Client: One tyrosine stands out on the helices of this target, a four helix bundle protein from Bacteria: three residues in the second loop (CDR2) of our nanobody rest against it. These are the two chains I'm starting from.
Target sequence: MTEGNKSKPITSFKDLVIWKTGKELAADIYRITQSFPQEERFGLTDQMRRTSVSIPSNIAEGFNRKYSTDYKKFLYMALGFCGELDTQLEIALMLRLTNPAQIQKVVEKISHESGMLRKLLEKIEASIKERKGLKQKTSFEAPGASPDQT
Starting nanobody sequence: QVQLVETGGGLVQAGGSLRLSCVASGGTLSNYDVGWFRQAPGKERDFVAGIVFIIDYTYYQDSVKGRFTISRDNAKNTVYLQMNSLKPEDTAVYYCKAGGMRRGPGEGGSDVWGRGTLVTVSS

Predicted structure:
Amino acid sequence: MTEGNKSKPITSFKDLVIWKTGKELAADIYRITQSFPQEERFGLTDQMRRTSVSIPSNIAEGFNRKYSTDYKKFLYMALGFCGELDTQLEIALMLRLTNPAQIQKVVEKISHESGMLRKLLEKIEASIKERKGLKQKTSFEAPGASPDQT
Amino acid sequence: QVQLVETGGGLVQAGGSLRLSCVASGGTLSNYDVGWFRQAPGKERDFVAGIVFIIDYTYYQDSVKGRFTISRDNAKNTVYLQMNSLKPEDTAVYYCKAGGMRRGPGEGGSDVWGRGTLVTVSS
């Protein structure tokens, strides 16, 4: 079970709510930045657009990876981009490139995406620790040895 | 690596229309911003139109808005540029470009360009 329940099985990253939400965030950012002045085309507009697309794209890359430790790495990248995007919106607001009414829904959506990513990461971390705990119980491990990954 | 091949260039009278095609092979375009650029004689290569595949977002240079339309056919892995109401100043070599959008682990690969197709608009 890869974040779903007894409903339809998750067979593609496109079935993931975190991916669908990340895609919506990217579309929202393109709409918001469409009204930015042309001088931002290679500045904040470009950076925000790349950051927003990287959220669903890293979720997709991680989902296709064989190992949970790889999936975790890509999901942490997506979570980091949520924080970066939130910061970029604050900067855009400070510079009066946008206003609170235009970004309120997007800021809430970023927070929701971050929460979902954190919950999934917690599940993956717990699963990794459980496997390491079972491995330690069945091996001759020297005192002071530590797990090689988490 | 994605490879791009443009077709559809040619000679056309002012006011006429052409449709350019950019066929991709060797990979899917889902993580790409695909665009058309053009280079007139003696000028720099300029952006014309683009499409961000993951969100199906299209955008245009101001000088072509309302005359040019970028579109795609996912089944054929192809991007189109429909050019209407052509003017002599649209004369250029037109290039298709695929640029990766994802930042993150394993990101890489250079932007990919096609070899270009010549469009000549006679007055």
The tyrosine is the target's Y30. What else holds the two together?

Consultant: Everything here, structures and outcomes alike, comes from computation and not from measurement. In the starting model, the nanobody's V52, I55 and Y57 lie against the target's Y30, while I54 meets the target's P56. The third loop, CDR3, does the polar work. There the nanobody's R102 and R103 reach target residues including N58, E61 and E84, M101 sits against R50 and V53, and P105 covers F74 and M77.

Client: Let's begin with R103H in CDR3. The old arginine forms a salt bridge with the target's E84, hydrogen-bonds to T51, lies against F81, and uses its backbone to hydrogen-bond to S54 and N58. Can histidine stand in?

Consultant: This mutant ranks far worse than the parent sequence, which stays as it was. The model settles on no reliable placement, so there are no new contacts to read. Histidine is shorter and mostly uncharged at neutral pH, so it probably pairs less well with the acidic E84.

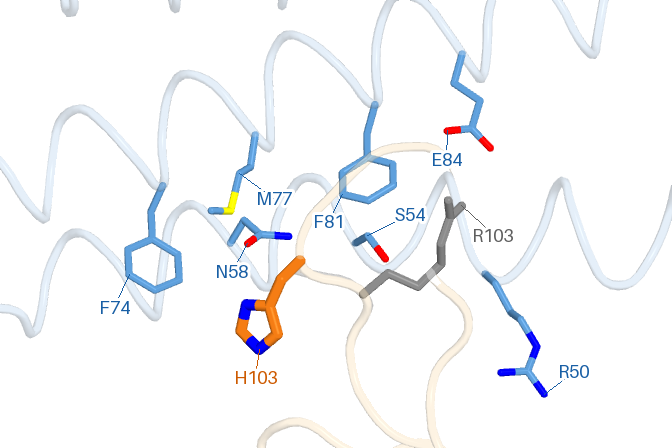
R103H on the nanobody, with the old side chain gray, the new one orange and the target's residues blue, including R50, F81 and E84. These views use one predicted model apiece and draw its polar contacts as dashes; only those that persist from model to model count as bonds in the text.

Client: Next is a double mutant, M101Q/R102Q. M101 rests on the target's R50 and V53; R102 lies along S57, N58 and E61 and hydrogen-bonds to N58. What happens when both become glutamine?

Consultant: The pair is predicted to destabilize the complex severely, so neither replacement is kept. Again no trustworthy arrangement emerges. One plausible factor is the loss of R102's positive charge beside the target's E61, but the double mutant can't tell us which replacement does the harm.

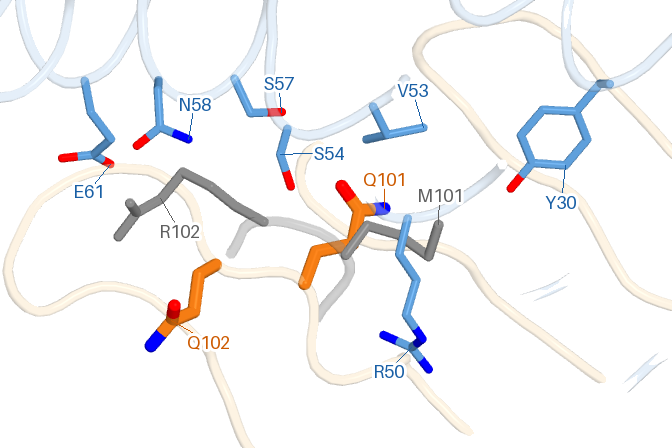
M101Q/R102Q laid onto the earlier design's pose, near the target's R50, V53, N58 and E61.

Client: Then take R102 alone, as R102L. The parent arginine still has its contacts with the target's S57, N58 and E61. Would a greasy side chain of fair size do?

Consultant: The calculation strongly disfavors it, and the parent sequence keeps its arginine. The mutant's position is too uncertain to give contacts. Leucine can neither carry a charge nor hydrogen-bond through its side chain, which likely suits N58 and E61 poorly.

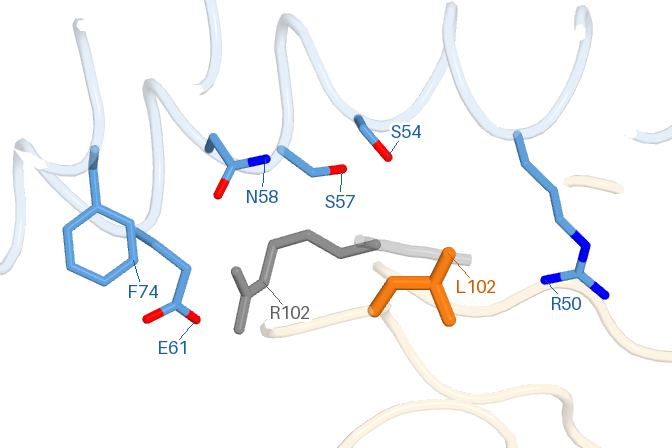
R102L laid onto the earlier design's pose, with the target's S57, N58 and E61 among the residues drawn.

Client: And R102D? It replaces the same arginine, with the same three target neighbours, but keeps a charge, now a negative one.

Consultant: Predicted affinity is far lower, and the replacement is dropped. No dependable pose comes out of the model here either. Aspartate would bring a negative charge towards the target's own negative E61, so repulsion is a reasonable inference.

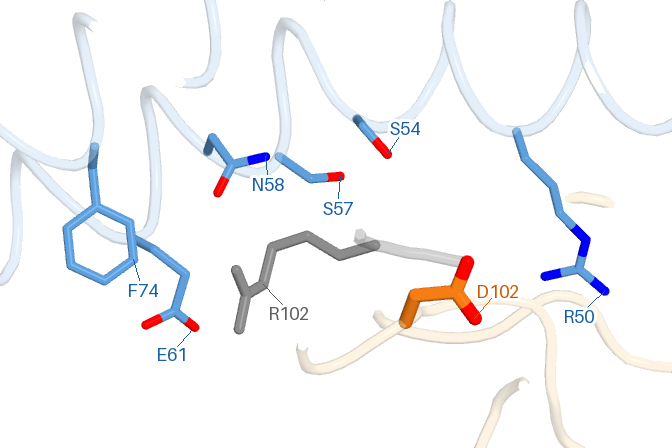
R102D laid onto the earlier design's pose, with the target's N58 and E61 among the residues drawn.

Client: Two positions along in CDR3 is G104P. The glycine has no side chain and only comes near the target's N58 and M77. Does proline help by filling space?

Consultant: The mutant ranks worse, so G104 remains. P104 does gain contact with the target's K73, F74 and M77, but the binding pose shifts. M101 trades R50 for S57, and R102 loses its packing on S57 and its side-chain hydrogen bond to N58, although its backbone now bonds to S54 and N58. The new nonpolar contact probably doesn't repay that disturbance.

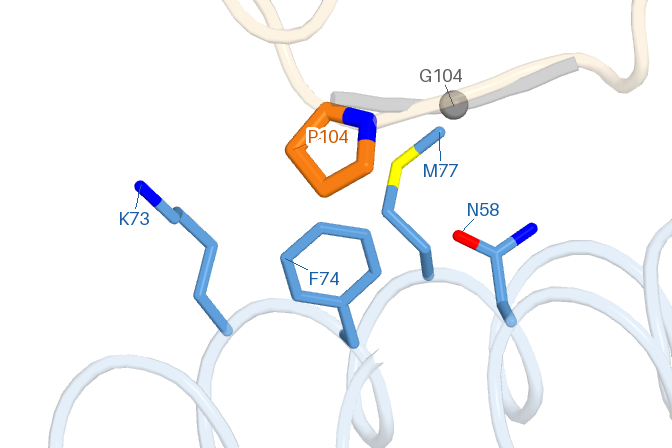
G104P beside the target's N58, K73, F74 and M77.

Client: Back to CDR2 and the residue facing that tyrosine: Y57H. The parent Y57 lies against the target's Y30. Is another ring enough?

Consultant: It is disfavored by the calculation, and Y57 stays. H57 still rests on the target's Y30, so the contact list alone doesn't separate the two. Histidine's smaller, more polar ring may simply be a weaker partner for that surface.

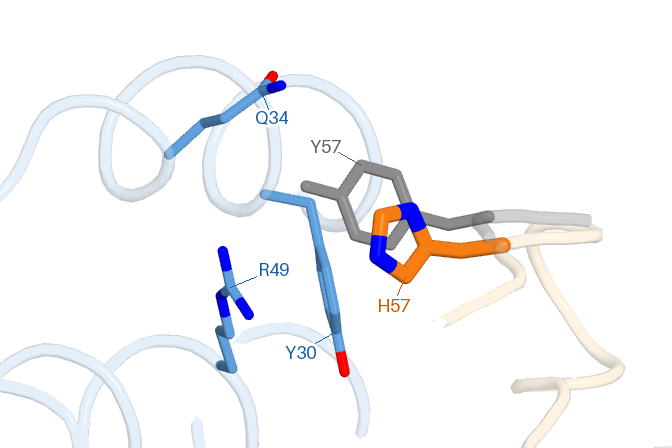
Y57H facing the target's Y30, with Q34 and R49 nearby.

Client: Now CDR1, with N31I. The asparagine sits at the edge, only just reaching the target's S57 and E61. Could isoleucine do more there?

Consultant: Predicted affinity is lower, and N31 is retained. I31 makes no lasting contact with the target. A nonpolar side chain can't hydrogen-bond to polar neighbours such as S57 and E61, which may be part of the cost.

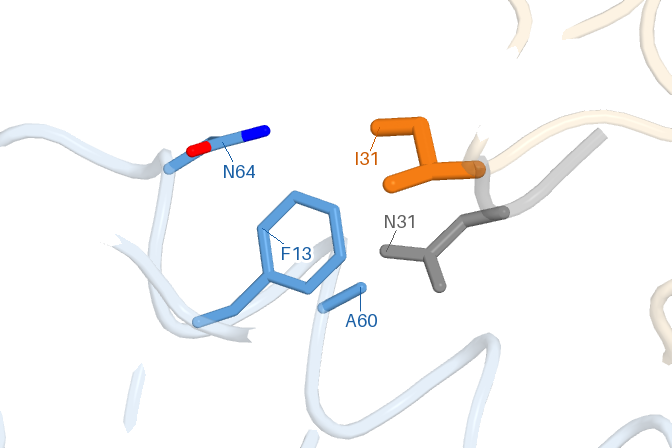
N31I, with the old nanobody laid onto the new pose, near the target's F13, A60 and N64.

Client: Here are two at once: Y57F/M101W. Y57 rests on the target's Y30, and M101 on R50 and V53. Both replacements are aromatic. Does that suit the site?

Consultant: The double mutant ranks far worse than the parent sequence, and both replacements are discarded. With no reliable pose, the contacts can't explain why. Tryptophan is much bulkier than methionine and may not fit, but the two effects remain tangled.

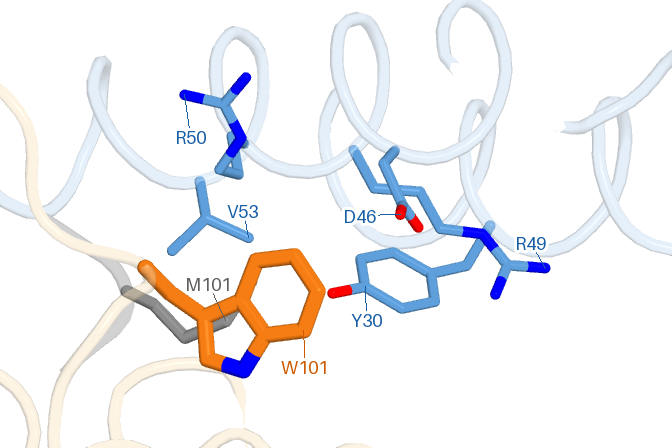
The M101W half of Y57F/M101W, with the target's Y30, R50 and V53 among the residues drawn.

Client: D33E, in CDR1, looks very modest. D33 has no steady contact with the target, and glutamate keeps the same charge on a slightly longer side chain. Does it register at all?

Consultant: It does: the mutant is predicted to stabilize the complex, and E33 joins the parent sequence from here on. Yet E33 shows no steady target contact either, so the contacts leave the gain unexplained.

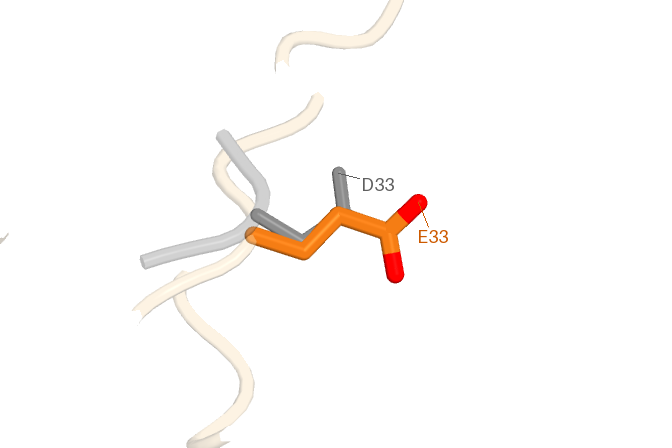
D33E in CDR1, where no target residue is close enough to be drawn.

Client: With E33 in place, let's return to the glycine with G104H. G104 still only approaches the target's N58 and M77. How does histidine fare?

Consultant: Far worse, by predicted rank, so the glycine stays. H104 merely comes near the target's M77 and F81, and the pose moves. E33 gains a hydrogen bond to Y30 and D111 a salt bridge with R50, but N31 loses its bond to S57, M101 its backbone bond to S54, and R102 its bond to N58. Histidine's added bulk is a likely cause of the shift.

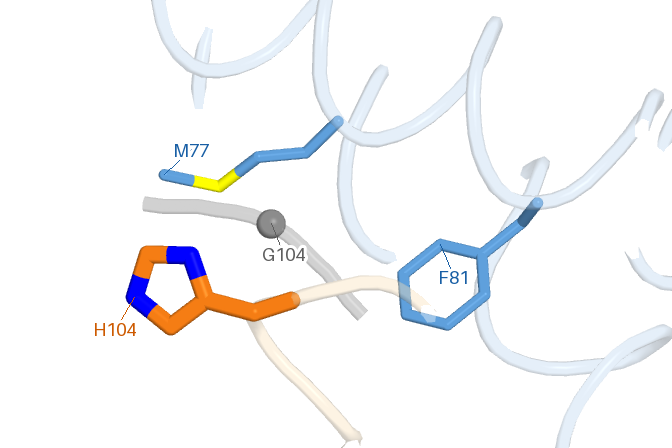
G104H, with the old nanobody laid onto the new pose, near the target's M77 and F81.

Client: I55L in CDR2 only rearranges a branched side chain. In the current parent, I55 touches the target's K23, A26 and Y30. Is there any difference?

Consultant: Essentially none: the mutant ranks level with the parent sequence, which keeps I55. L55 meets the same three target residues, while neighbouring I54 lets go of V53. The two side chains are equal in size and both nonpolar, which fits a neutral result.

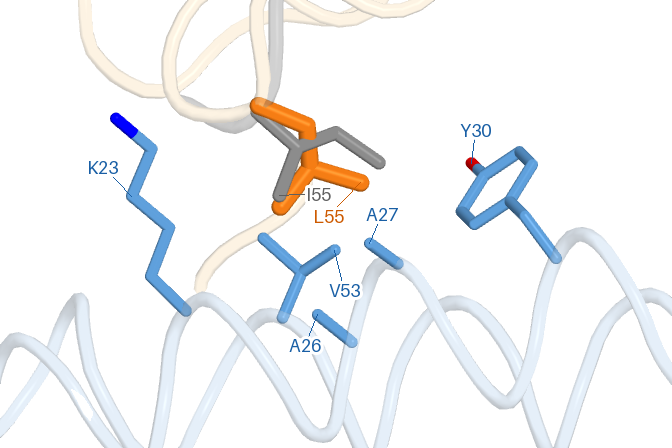
I55L against the target's K23, A26 and Y30, with A27 and V53 nearby.

Client: What if R103 is cut right back, as R103A? That removes the side chain that pairs with the target's E84, bonds to T51 and lies on F81.

Consultant: The complex is predicted to be strongly destabilized, and R103 is kept. A103 only nears the target's M77, and the pose shifts. N31 now packs on S57 instead of hydrogen-bonding to it, E33 bonds to Y30 and I54 reaches W19, while G100 loses its backbone bond to R50 and M101 its packing there. Alanine has no charge to offer E84, a lack that probably matters as it may with histidine.

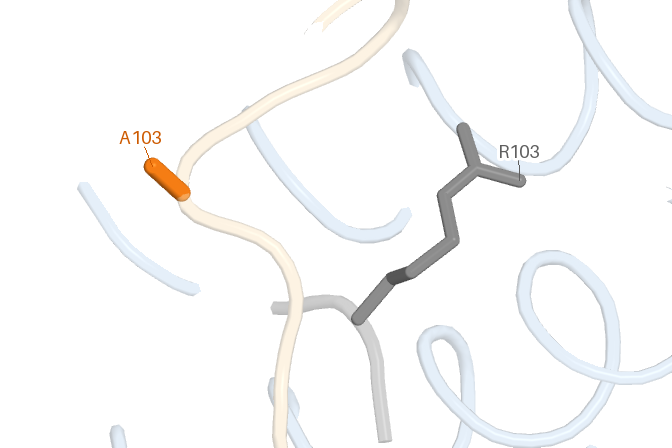
R103A, with the old nanobody laid onto the new pose and no target residue close enough to be drawn.

Client: Then a gentler pair, R102K/G104T. R102 covers the target's S57, N58 and E61 and bonds to N58; G104 barely reaches N58 and M77. Lysine at least keeps the positive charge.

Consultant: Even so, the pair ranks worse, and neither replacement is carried forward. K102 keeps all three neighbours and forms a salt bridge with E61, but its hydrogen bond to N58 is gone. T104 rests on F74 and M77, while P105 loses F74. Elsewhere, R103 packs on R50 and D111 forms a salt bridge with it. Losing the N58 bond may contribute, though the blame can't be divided between the two replacements.

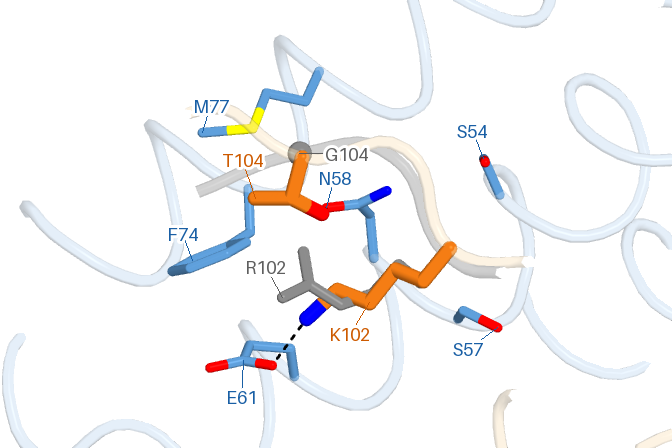
R102K/G104T near the target's S57, N58, E61, F74 and M77.

Client: Position 57 again, now as Y57L. The tyrosine has only the target's Y30 as a packing partner. Can a side chain with no ring replace it?

Consultant: Yes, in this model: the replacement is favored by the calculation, and L57 joins E33 in the parent sequence. L57 rests on both A27 and Y30. E33 now hydrogen-bonds to Y30, V52 reaches V53, and I54 swaps V53 and P56 for F13, while N31 loses its bond to S57. A fully nonpolar side chain plausibly suits the A27 and Y30 surface.

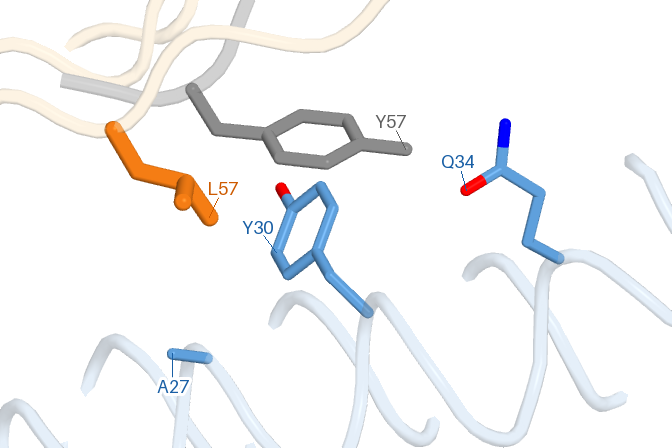
Y57L against the target's A27 and Y30, with Q34 nearby.

Client: Since the loop has changed, I55L deserves a second look. In this parent, I55 rests on the target's K23 and P56. Does leucine still break even?

Consultant: Not this time: predicted affinity is lower, and I55 stays. Oddly, L55 touches more of the target, namely W19, K23, V53 and P56, and adds a backbone hydrogen bond to K23. The contacts don't account for the loss.

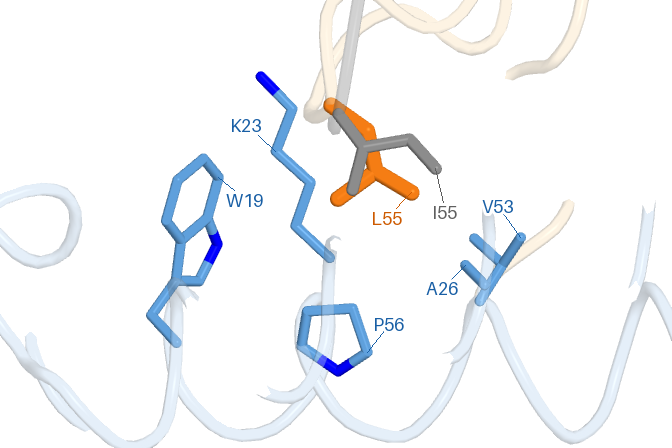
I55L in the L57 background, near the target's W19, K23, V53 and P56.

Client: And its neighbour, I54L? I54 now lies against the target's F13 and S57.

Consultant: The calculation sees no real difference, so I54 is left in place. L54 keeps F13 and S57 and adds P56. Swapping one nonpolar side chain for another of equal size appears to be tolerated.

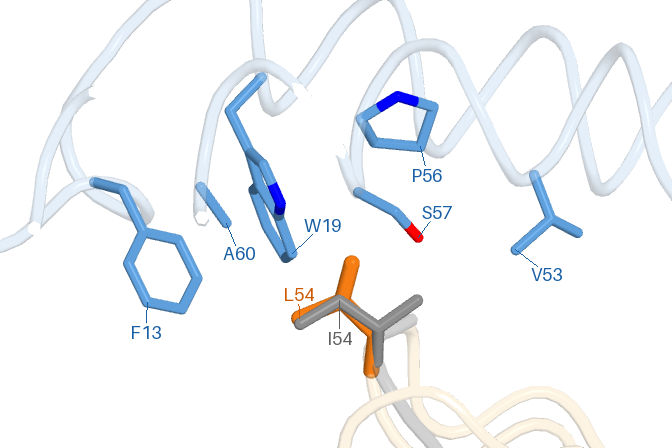
I54L near the target's F13, P56 and S57.

Client: Lastly, G99A/G100Y in CDR3. G99 has no steady contact, and G100 offers the target's R50 a backbone hydrogen bond. Do side chains belong there?

Consultant: The double mutant ranks better, and both replacements are adopted. Y100 preserves the backbone bond to R50, A99 comes just within reach of R50, and N31 gains a hydrogen bond to E61. That new bond may help, but the contacts don't show how much either replacement contributes.

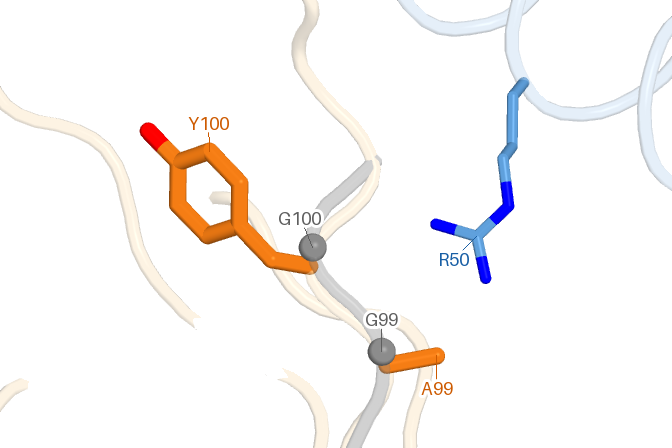
G99A/G100Y beside the target's R50.

Client: So where does that leave the design?

Consultant: The overall best is the parent sequence carrying D33E, Y57L and G99A/G100Y. It is predicted to rank far better than the starting design.
Final nanobody sequence: QVQLVETGGGLVQAGGSLRLSCVASGGTLSNYEVGWFRQAPGKERDFVAGIVFIIDLTYYQDSVKGRFTISRDNAKNTVYLQMNSLKPEDTAVYYCKAAYMRRGPGEGGSDVWGRGTLVTVSS

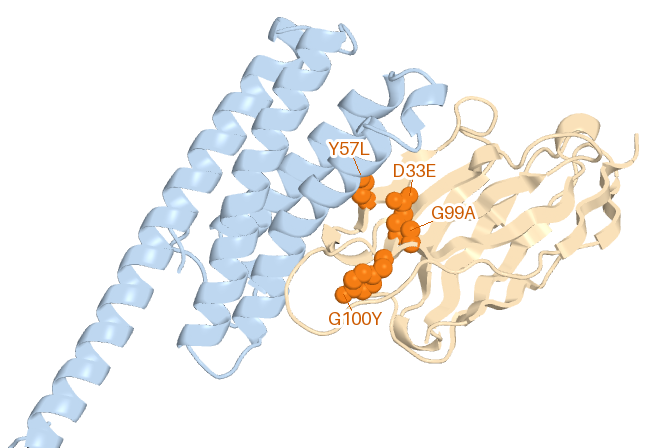
The whole final complex, with the target pale blue, the nanobody pale orange and the changed side chains as orange spheres.

Client: What, then, does this target want from a binder?

Consultant: The predictions favor two arginines in CDR3 above all. R103 should stay long and positively charged to meet the target's E84, since both histidine and alanine rank far worse. R102 serves N58 and E61; neutral leucine and negative aspartate each fail badly alone, and lysine remains unproven because it was tried only with G104T.

In CDR2, they favor nonpolar side chains around Y30. Leucine at 57 beats tyrosine, whereas histidine loses to it. Isoleucine is the safer choice at 55, because leucine is neutral in one background and worse in another; at 54 either will do.

Keep G104 free of a side chain: proline and histidine both rank lower, and threonine does too, though only alongside R102K. Keep N31 polar rather than isoleucine. Glutamate at 33 is favored, and in the final model it hydrogen-bonds to Y30, although no contact explained its gain at first. A99 and Y100 are favored as a pair, with their separate shares unknown. M101 covers R49, R50 and V53 in the final model, but it was changed only in company, so its own preference stays open.